Client: My target is chromosomal protein MC1a from Methanothrix soehngenii. What is the site like?

Consultant: It spans helix, strand and loop surfaces, with many lysines and arginines alongside nonpolar patches. Every structure and outcome we discuss is a computational prediction, and none comes from an assay.

Client: The target sequence is: AETRNFALRDKKGNEIGVFTGKQPRQAALKAANRGHKDIRLRERGTKKVHIFAGERVKVKKPKGAPAWMPNEIWKPKVKKIGVEKLDEI

My starting 70-residue minibinder is: SEETESEIYNEVTEVLDARWDELMAGAIAKGEALDTPQSAETIAFLYVEVMDEMGSKVFAELAAEHAARS

In silico complex, binder last:
Amino acid sequence: AETRNFALRDKKGNEIGVFTGKQPRQAALKAANRGHKDIRLRERGTKKVHIFAGERVKVKKPKGAPAWMPNEIWKPKVKKIGVEKLDEI
Amino acid sequence: SEETESEIYNEVTEVLDARWDELMAGAIAKGEALDTPQSAETIAFLYVEVMDEMGSKVFAELAAEHAARS
Repeated sequence: AETRNFALRDKKGNEIGVFTGKQPRQAALKAANRGHKDIRLRERGTKKVHIFAGERVKVKKPKGAPAWMPNEIWKPKVKKIGVEKLDEI
Repeated sequence: SEETESEIYNEVTEVLDARWDELMAGAIAKGEALDTPQSAETIAFLYVEVMDEMGSKVFAELAAEHAARS
């Protein structure tokens, strides 16, 4: 699958960053890693906006993780809320 | 159909969350293959890349299952 570009939108519709992924969910995970909770991603070249709820939660590092890793690490989480289509450019 | 697609994304999330330890081990292995110092930020970035690959595969499998039921 090819990598796609998604523009992160704020509440006013300004595009404030670009995240990549093979699917919108992966771009949303990158946005969640950056601390975004209201994640609105327009697939560049389209009028389609994917809406996710994002969070980061602190979890224990996985079993077998190297000693240099902190005992707790951030896990990004997203939930798909829906899709909106823009009427115009 | 867009409602179905959104539900499939959430199903993917559940599948991948159940495999958290496996996917993080993959991200750690990818980081250890790099010729740079490792950090928790680097591993978090690599984890999302691992999720991108596996998530695309799981999505395709679930989408095919949903289409077959329609």

I'm tempted to drop F45D from the panel. Would I miss a better binder?

Consultant: No, it is predicted to bind about the same. F45, in the binder's second helix, has no lasting target contact. Aspartate adds a salt bridge to target R34, but binder E5 loses one to target K48, perhaps offsetting it. The start remains our reference, meaning the best design so far.

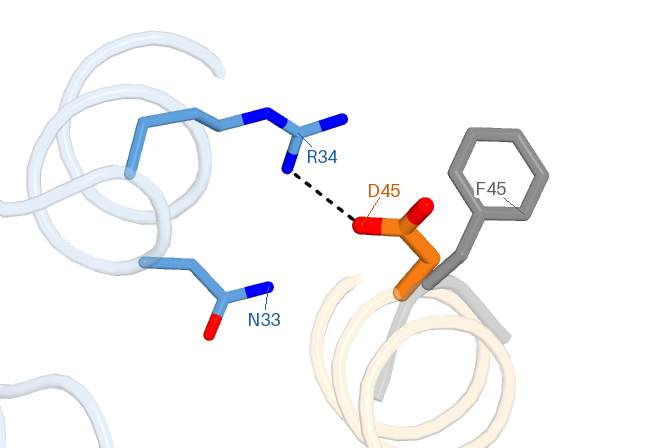
F45D beside target N33 and R34, with the old side chain gray, the new one orange and target residues blue. Only one of the repeated predictions is pictured each time, with dashes for its possible hydrogen bonds; the text counts only contacts that most of the models share.

Client: Is the Y47L variant a stronger binder than the reference, or a weaker one?

Consultant: Stronger, as modelled, so it becomes the reference. In the second helix, Y47 rests against target P76, whereas leucine only grazes W74 and P76. Binder T13 gains a hydrogen bond to the backbone of target V78, so the smaller side chain may let other positions settle better.

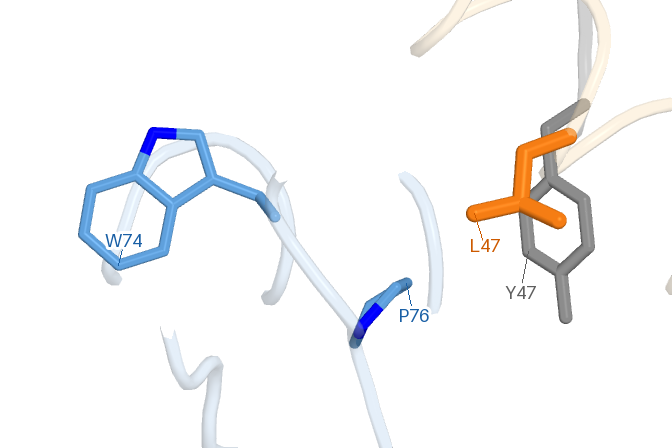
Y47L beside target W74 and P76.

Client: Does D17I weaken the interaction?

Consultant: Yes, greatly, in the prediction. D17, in the binder's first helix, forms a salt bridge with target K75. Isoleucine cannot pair with that charge, a plausible cause, although the variant has no reliable placement to inspect.

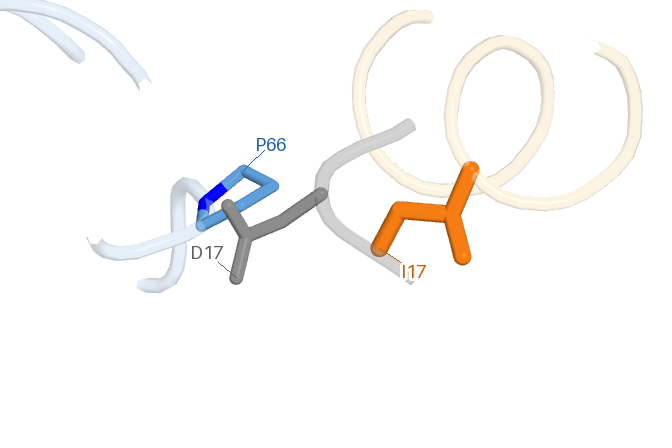
D17I near target P66, with the old binder overlaid on the new pose.

Client: Is combining E2D, N10E and A40K harmful or helpful?

Consultant: Very harmful, by prediction. In the reference, binder E2 pairs with target K48, N10 hydrogen-bonds to the backbone of target K80, and A40 lies against target P70. The variant's pose is uncertain, and no single change can be blamed.

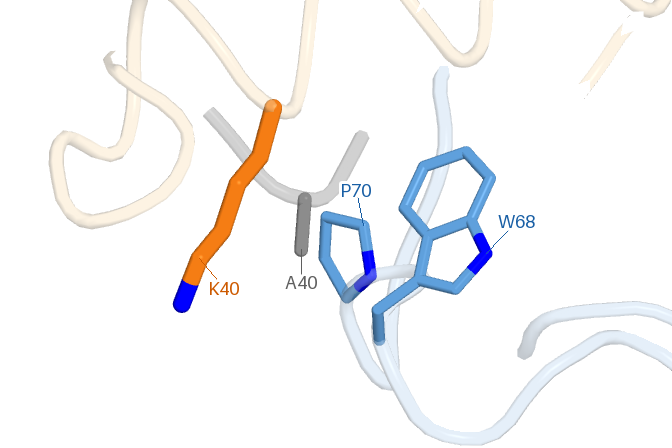
A40K near target W68 and P70, with the old binder overlaid on the new pose.

Client: Would Y9E bind better or worse than the reference?

Consultant: Better, as computed, and it carries forward. The first-helix tyrosine lies against target P24, R25 and K80. Glutamate still touches K80 and forms a salt bridge with R25, suggesting that an acid suits this basic patch.

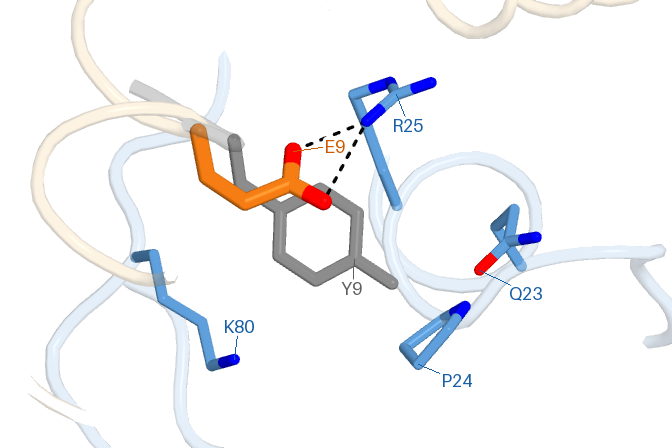
Y9E among target Q23, P24, R25 and K80.

Client: Does S56Y weaken or strengthen the grip?

Consultant: It weakens the predicted grip. The second-helix serine just brushes target Q23 and R25, while tyrosine reaches K22 and hydrogen-bonds to the backbone of target A1. However, binder W20, I28 and E32 lose contacts, so accommodating the ring may cost packing elsewhere.

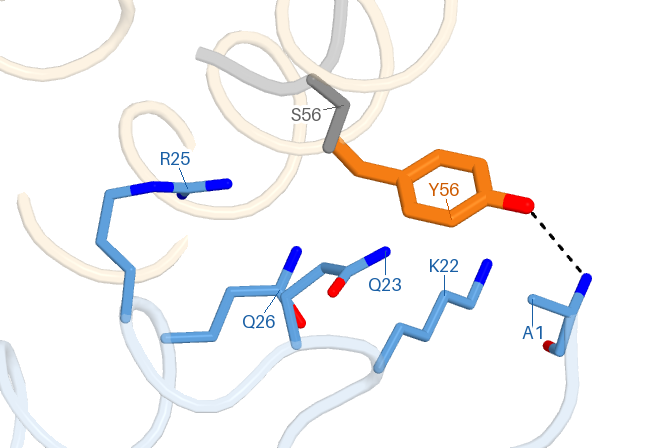
S56Y with target A1, K22, Q23, R25 and Q26.

Client: Would dropping the variant with Q38P, M51D and D52E mean missing a better binder?

Consultant: Yes, keep it as the reference; predicted binding is far better. Loop position 38 stays against target W68. In the second helix, position 51 keeps target L29 and trades P76 for a salt bridge with R25. Position 52 keeps target Q26 and adds a bridge to K30. Charge pairing may help, but the pose shifts, binder E9 loses its bridge to R25, and no change earns separate credit.

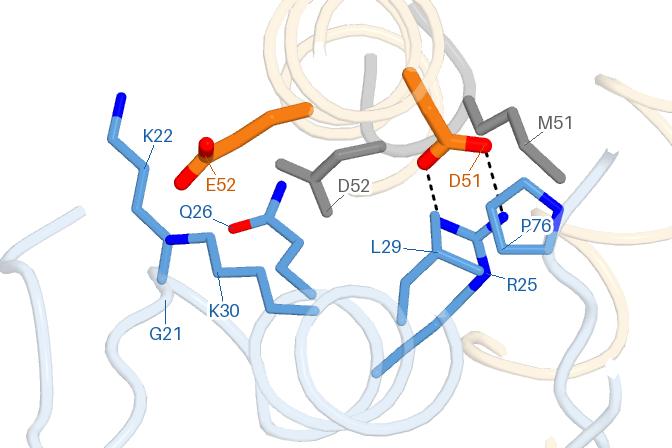
D52E and M51D with target residues including R25, Q26, L29 and K30.

Client: Which describes E2D alone, stronger or weaker?

Consultant: Slightly stronger in the prediction, so it joins the reference. At the start of the first helix, either acid pairs with target K48. The shorter aspartate also touches target V83, which may explain the small gain.

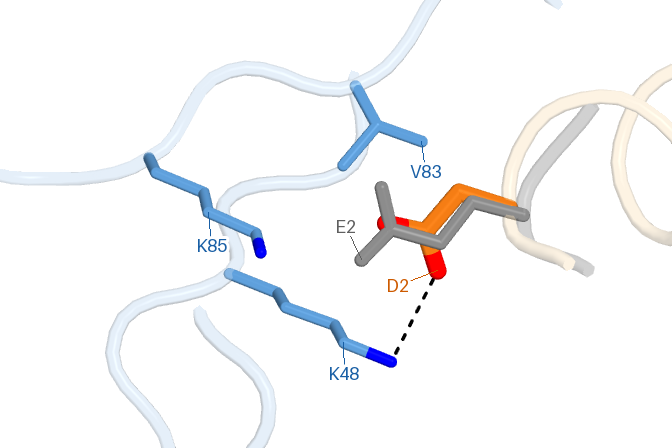
E2D beside target K48, V83 and K85.

Client: Does A27V weaken the interaction?

Consultant: No, the modelled interaction is essentially unaffected, and the reference stays. The first-helix alanine has no persistent target contact, and valine only skims target W68 and M69. Gains and losses elsewhere may cancel.

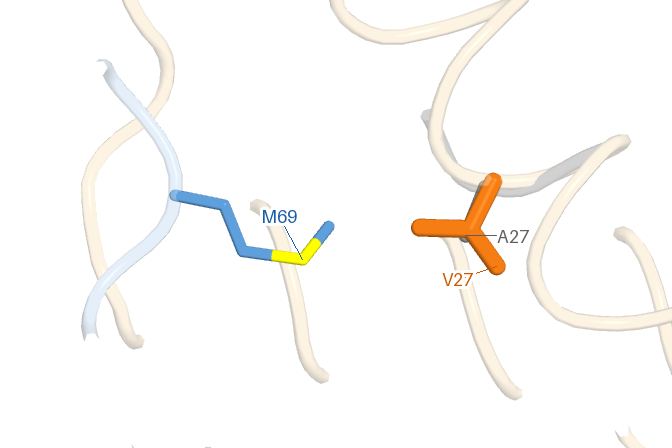
A27V near target M69.

Client: Is N10W harmful or helpful?

Consultant: Harmful, the prediction suggests. Asparagine touches target K80 and hydrogen-bonds to its backbone, while tryptophan finds no stable partner. The bridge from binder D17 to target K75 also disappears. Bulk seems a poor substitute for a well-placed amide.

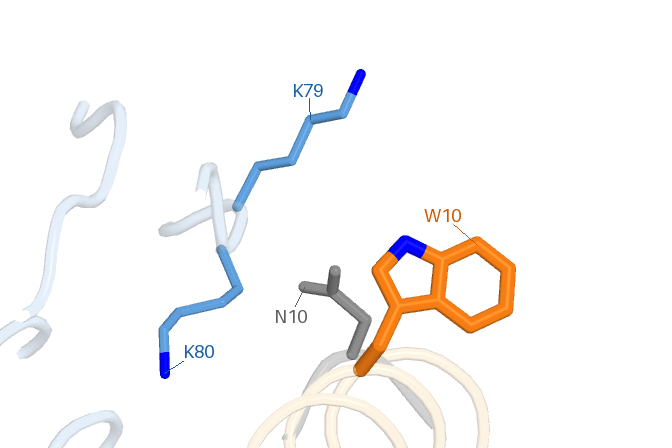
N10W beside target K79 and K80.

Client: Would V12E, T13Y and D51Y together bind better or worse?

Consultant: Far worse, as computed. All three original residues engage target R25: V12 through packing, T13 through a hydrogen bond and D51 through a salt bridge. Afterwards E12 hardly reaches it, Y13 merely leans on it, and Y51 retains only target L29. Disrupting that cluster probably matters, though the changes cannot be separated.

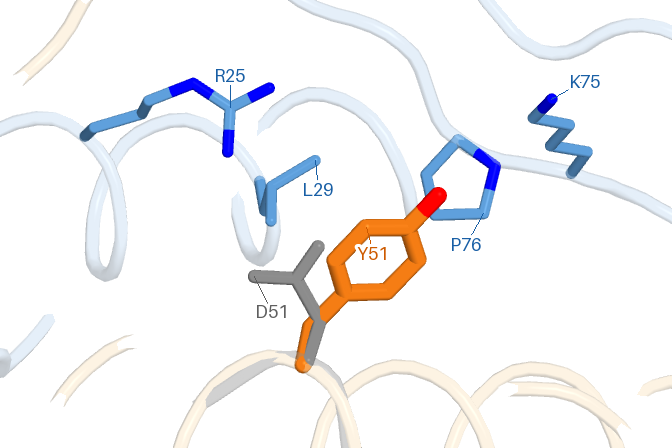
D51Y with target R25, L29, K75 and P76.

Client: Can you advise whether T13W weakens or strengthens the grip?

Consultant: It is expected to weaken it sharply. Threonine hydrogen-bonds to target R25 from the middle of the first helix. A large ring may not fit there, but no dependable pose emerges to confirm that.

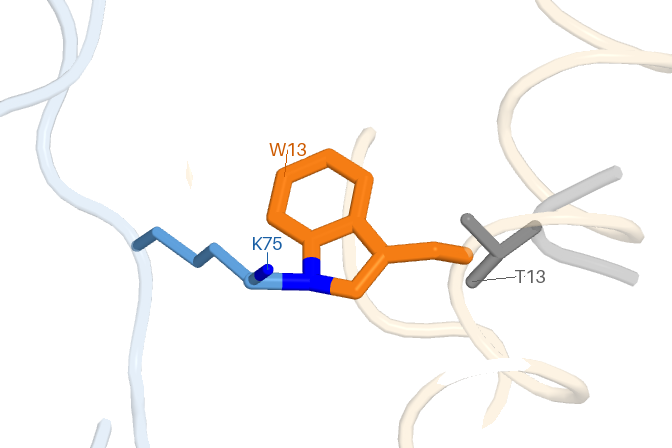
T13W near target K75, with the old binder overlaid on the new pose.

Client: If I leave out N10K, do I miss a better binder?

Consultant: No, drop it; predicted binding falls steeply. The variant cannot be placed with confidence. Lysine may forfeit asparagine's backbone hydrogen bond while bringing positive charge toward target K79 and K80.

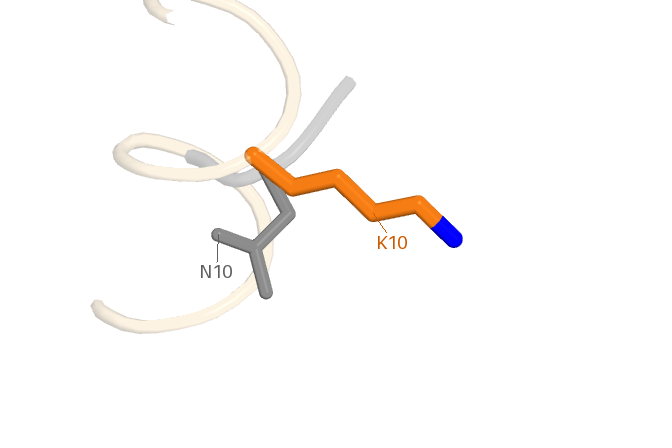
N10K with the old binder overlaid on the new pose and no target residue close enough to draw.

Client: Is L16W a stronger binder or a weaker one?

Consultant: A much weaker one, as modelled. Leucine and tryptophan both only graze target R25 from the first helix. Some contacts go elsewhere, including binder I43 against target W68, and others appear, but they don't explain so large a decline.

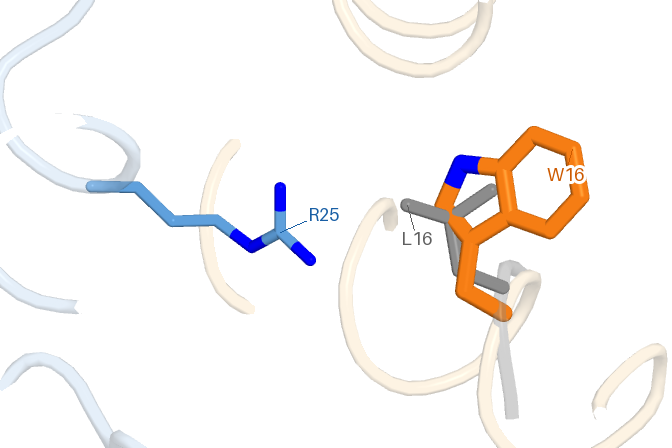
L16W beside target R25.

Client: Do N10Q, A25K and T36G together weaken the interaction?

Consultant: Yes, the predicted interaction is far weaker, with no trustworthy pose. Binder A25 in the first helix and T36 in the loop have no regular target partners. That makes N10's backbone bond a suspect, but the other changes could affect the binder's own shape.

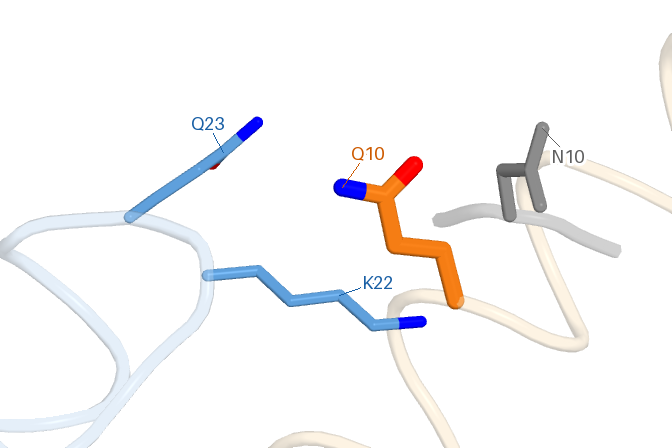
N10Q near target K22 and Q23, with the old binder overlaid on the new pose.

Client: Is I28F harmful or helpful?

Consultant: Harmful, according to the prediction. Late in the first helix, isoleucine sits against target P66 and M69. Phenylalanine keeps both and adds P62 and A65, so the contacts don't account for the result. Touching more of the target is not necessarily better.

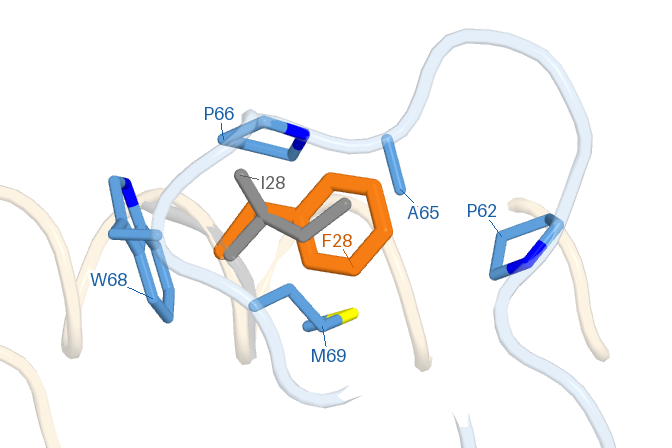
I28F among target P62, A65, P66, W68 and M69.

Client: Would W20D bind better or worse than the reference?

Consultant: Neither; computed binding is about the same, so W20 stays. This first-helix tryptophan lies along target K75, and aspartate forms a salt bridge with it instead. Lysine offers both a hydrocarbon stem and a charged tip, which may be why either serves.

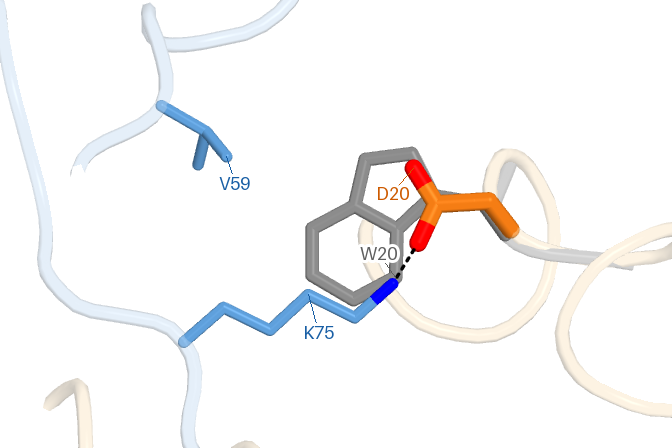
W20D beside target V59 and K75.

Client: Does V12W weaken or strengthen the grip?

Consultant: It greatly weakens the predicted grip. Both side chains touch target R25, but with tryptophan the binder shifts, and its D2 loses target K48 and V83. The extra bulk probably forces a less favorable seating.

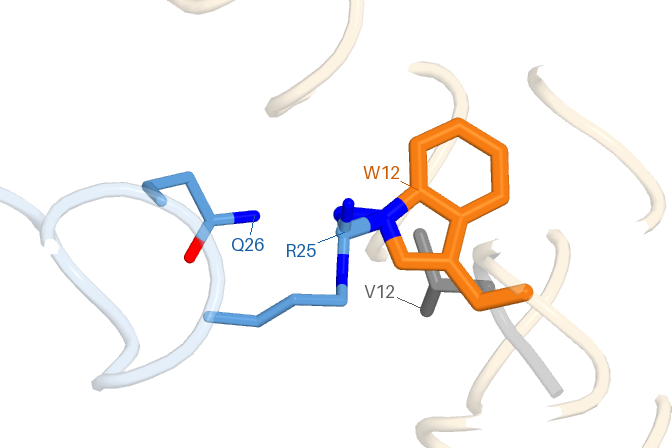
V12W beside target R25 and Q26.

Client: Which design is best overall?

Consultant: The one carrying E2D, Y9E, Q38P, Y47L, M51D and D52E. It is predicted to bind far better than the start, with a confidently modelled interface. Its sequence is: SDETESEIENEVTEVLDARWDELMAGAIAKGEALDTPPSAETIAFLLVEVDEEMGSKVFAELAAEHAARS

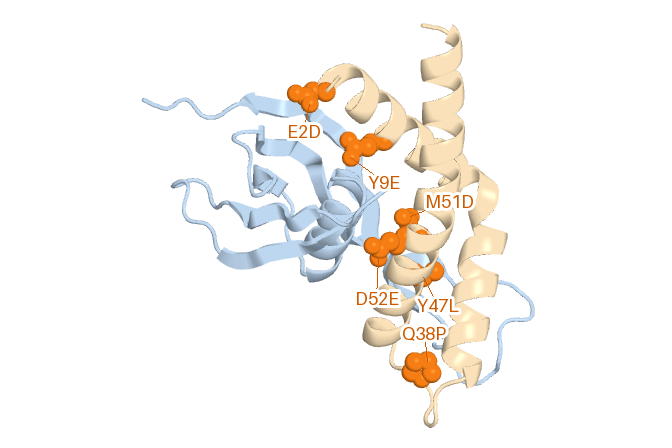
The whole final complex, with the target pale blue, the binder pale orange and side chains that differ from the start as orange spheres.

Client: What does this target want from a binder?

Consultant: The predictions favor acids placed against its basic residues. Binder D2, E5, E9, D17, D51 and E52 pair with target K48, R4, K80, K75, R25 and K30, respectively. A new salt bridge is no guarantee, though, since those at binder positions 20 and 45 bring no net gain.

They also favor keeping binder N10 for its backbone hydrogen bond, compact V12 and T13 beside target R25, and leucine over tyrosine at 47. Nonpolar binder residues M24, I28, P38 and I43 cover the target loop around W68 and M69.

They argue against replacing N10, putting isoleucine in place of D17, or introducing large aromatic rings at binder positions 12, 13, 16, 28 and 56.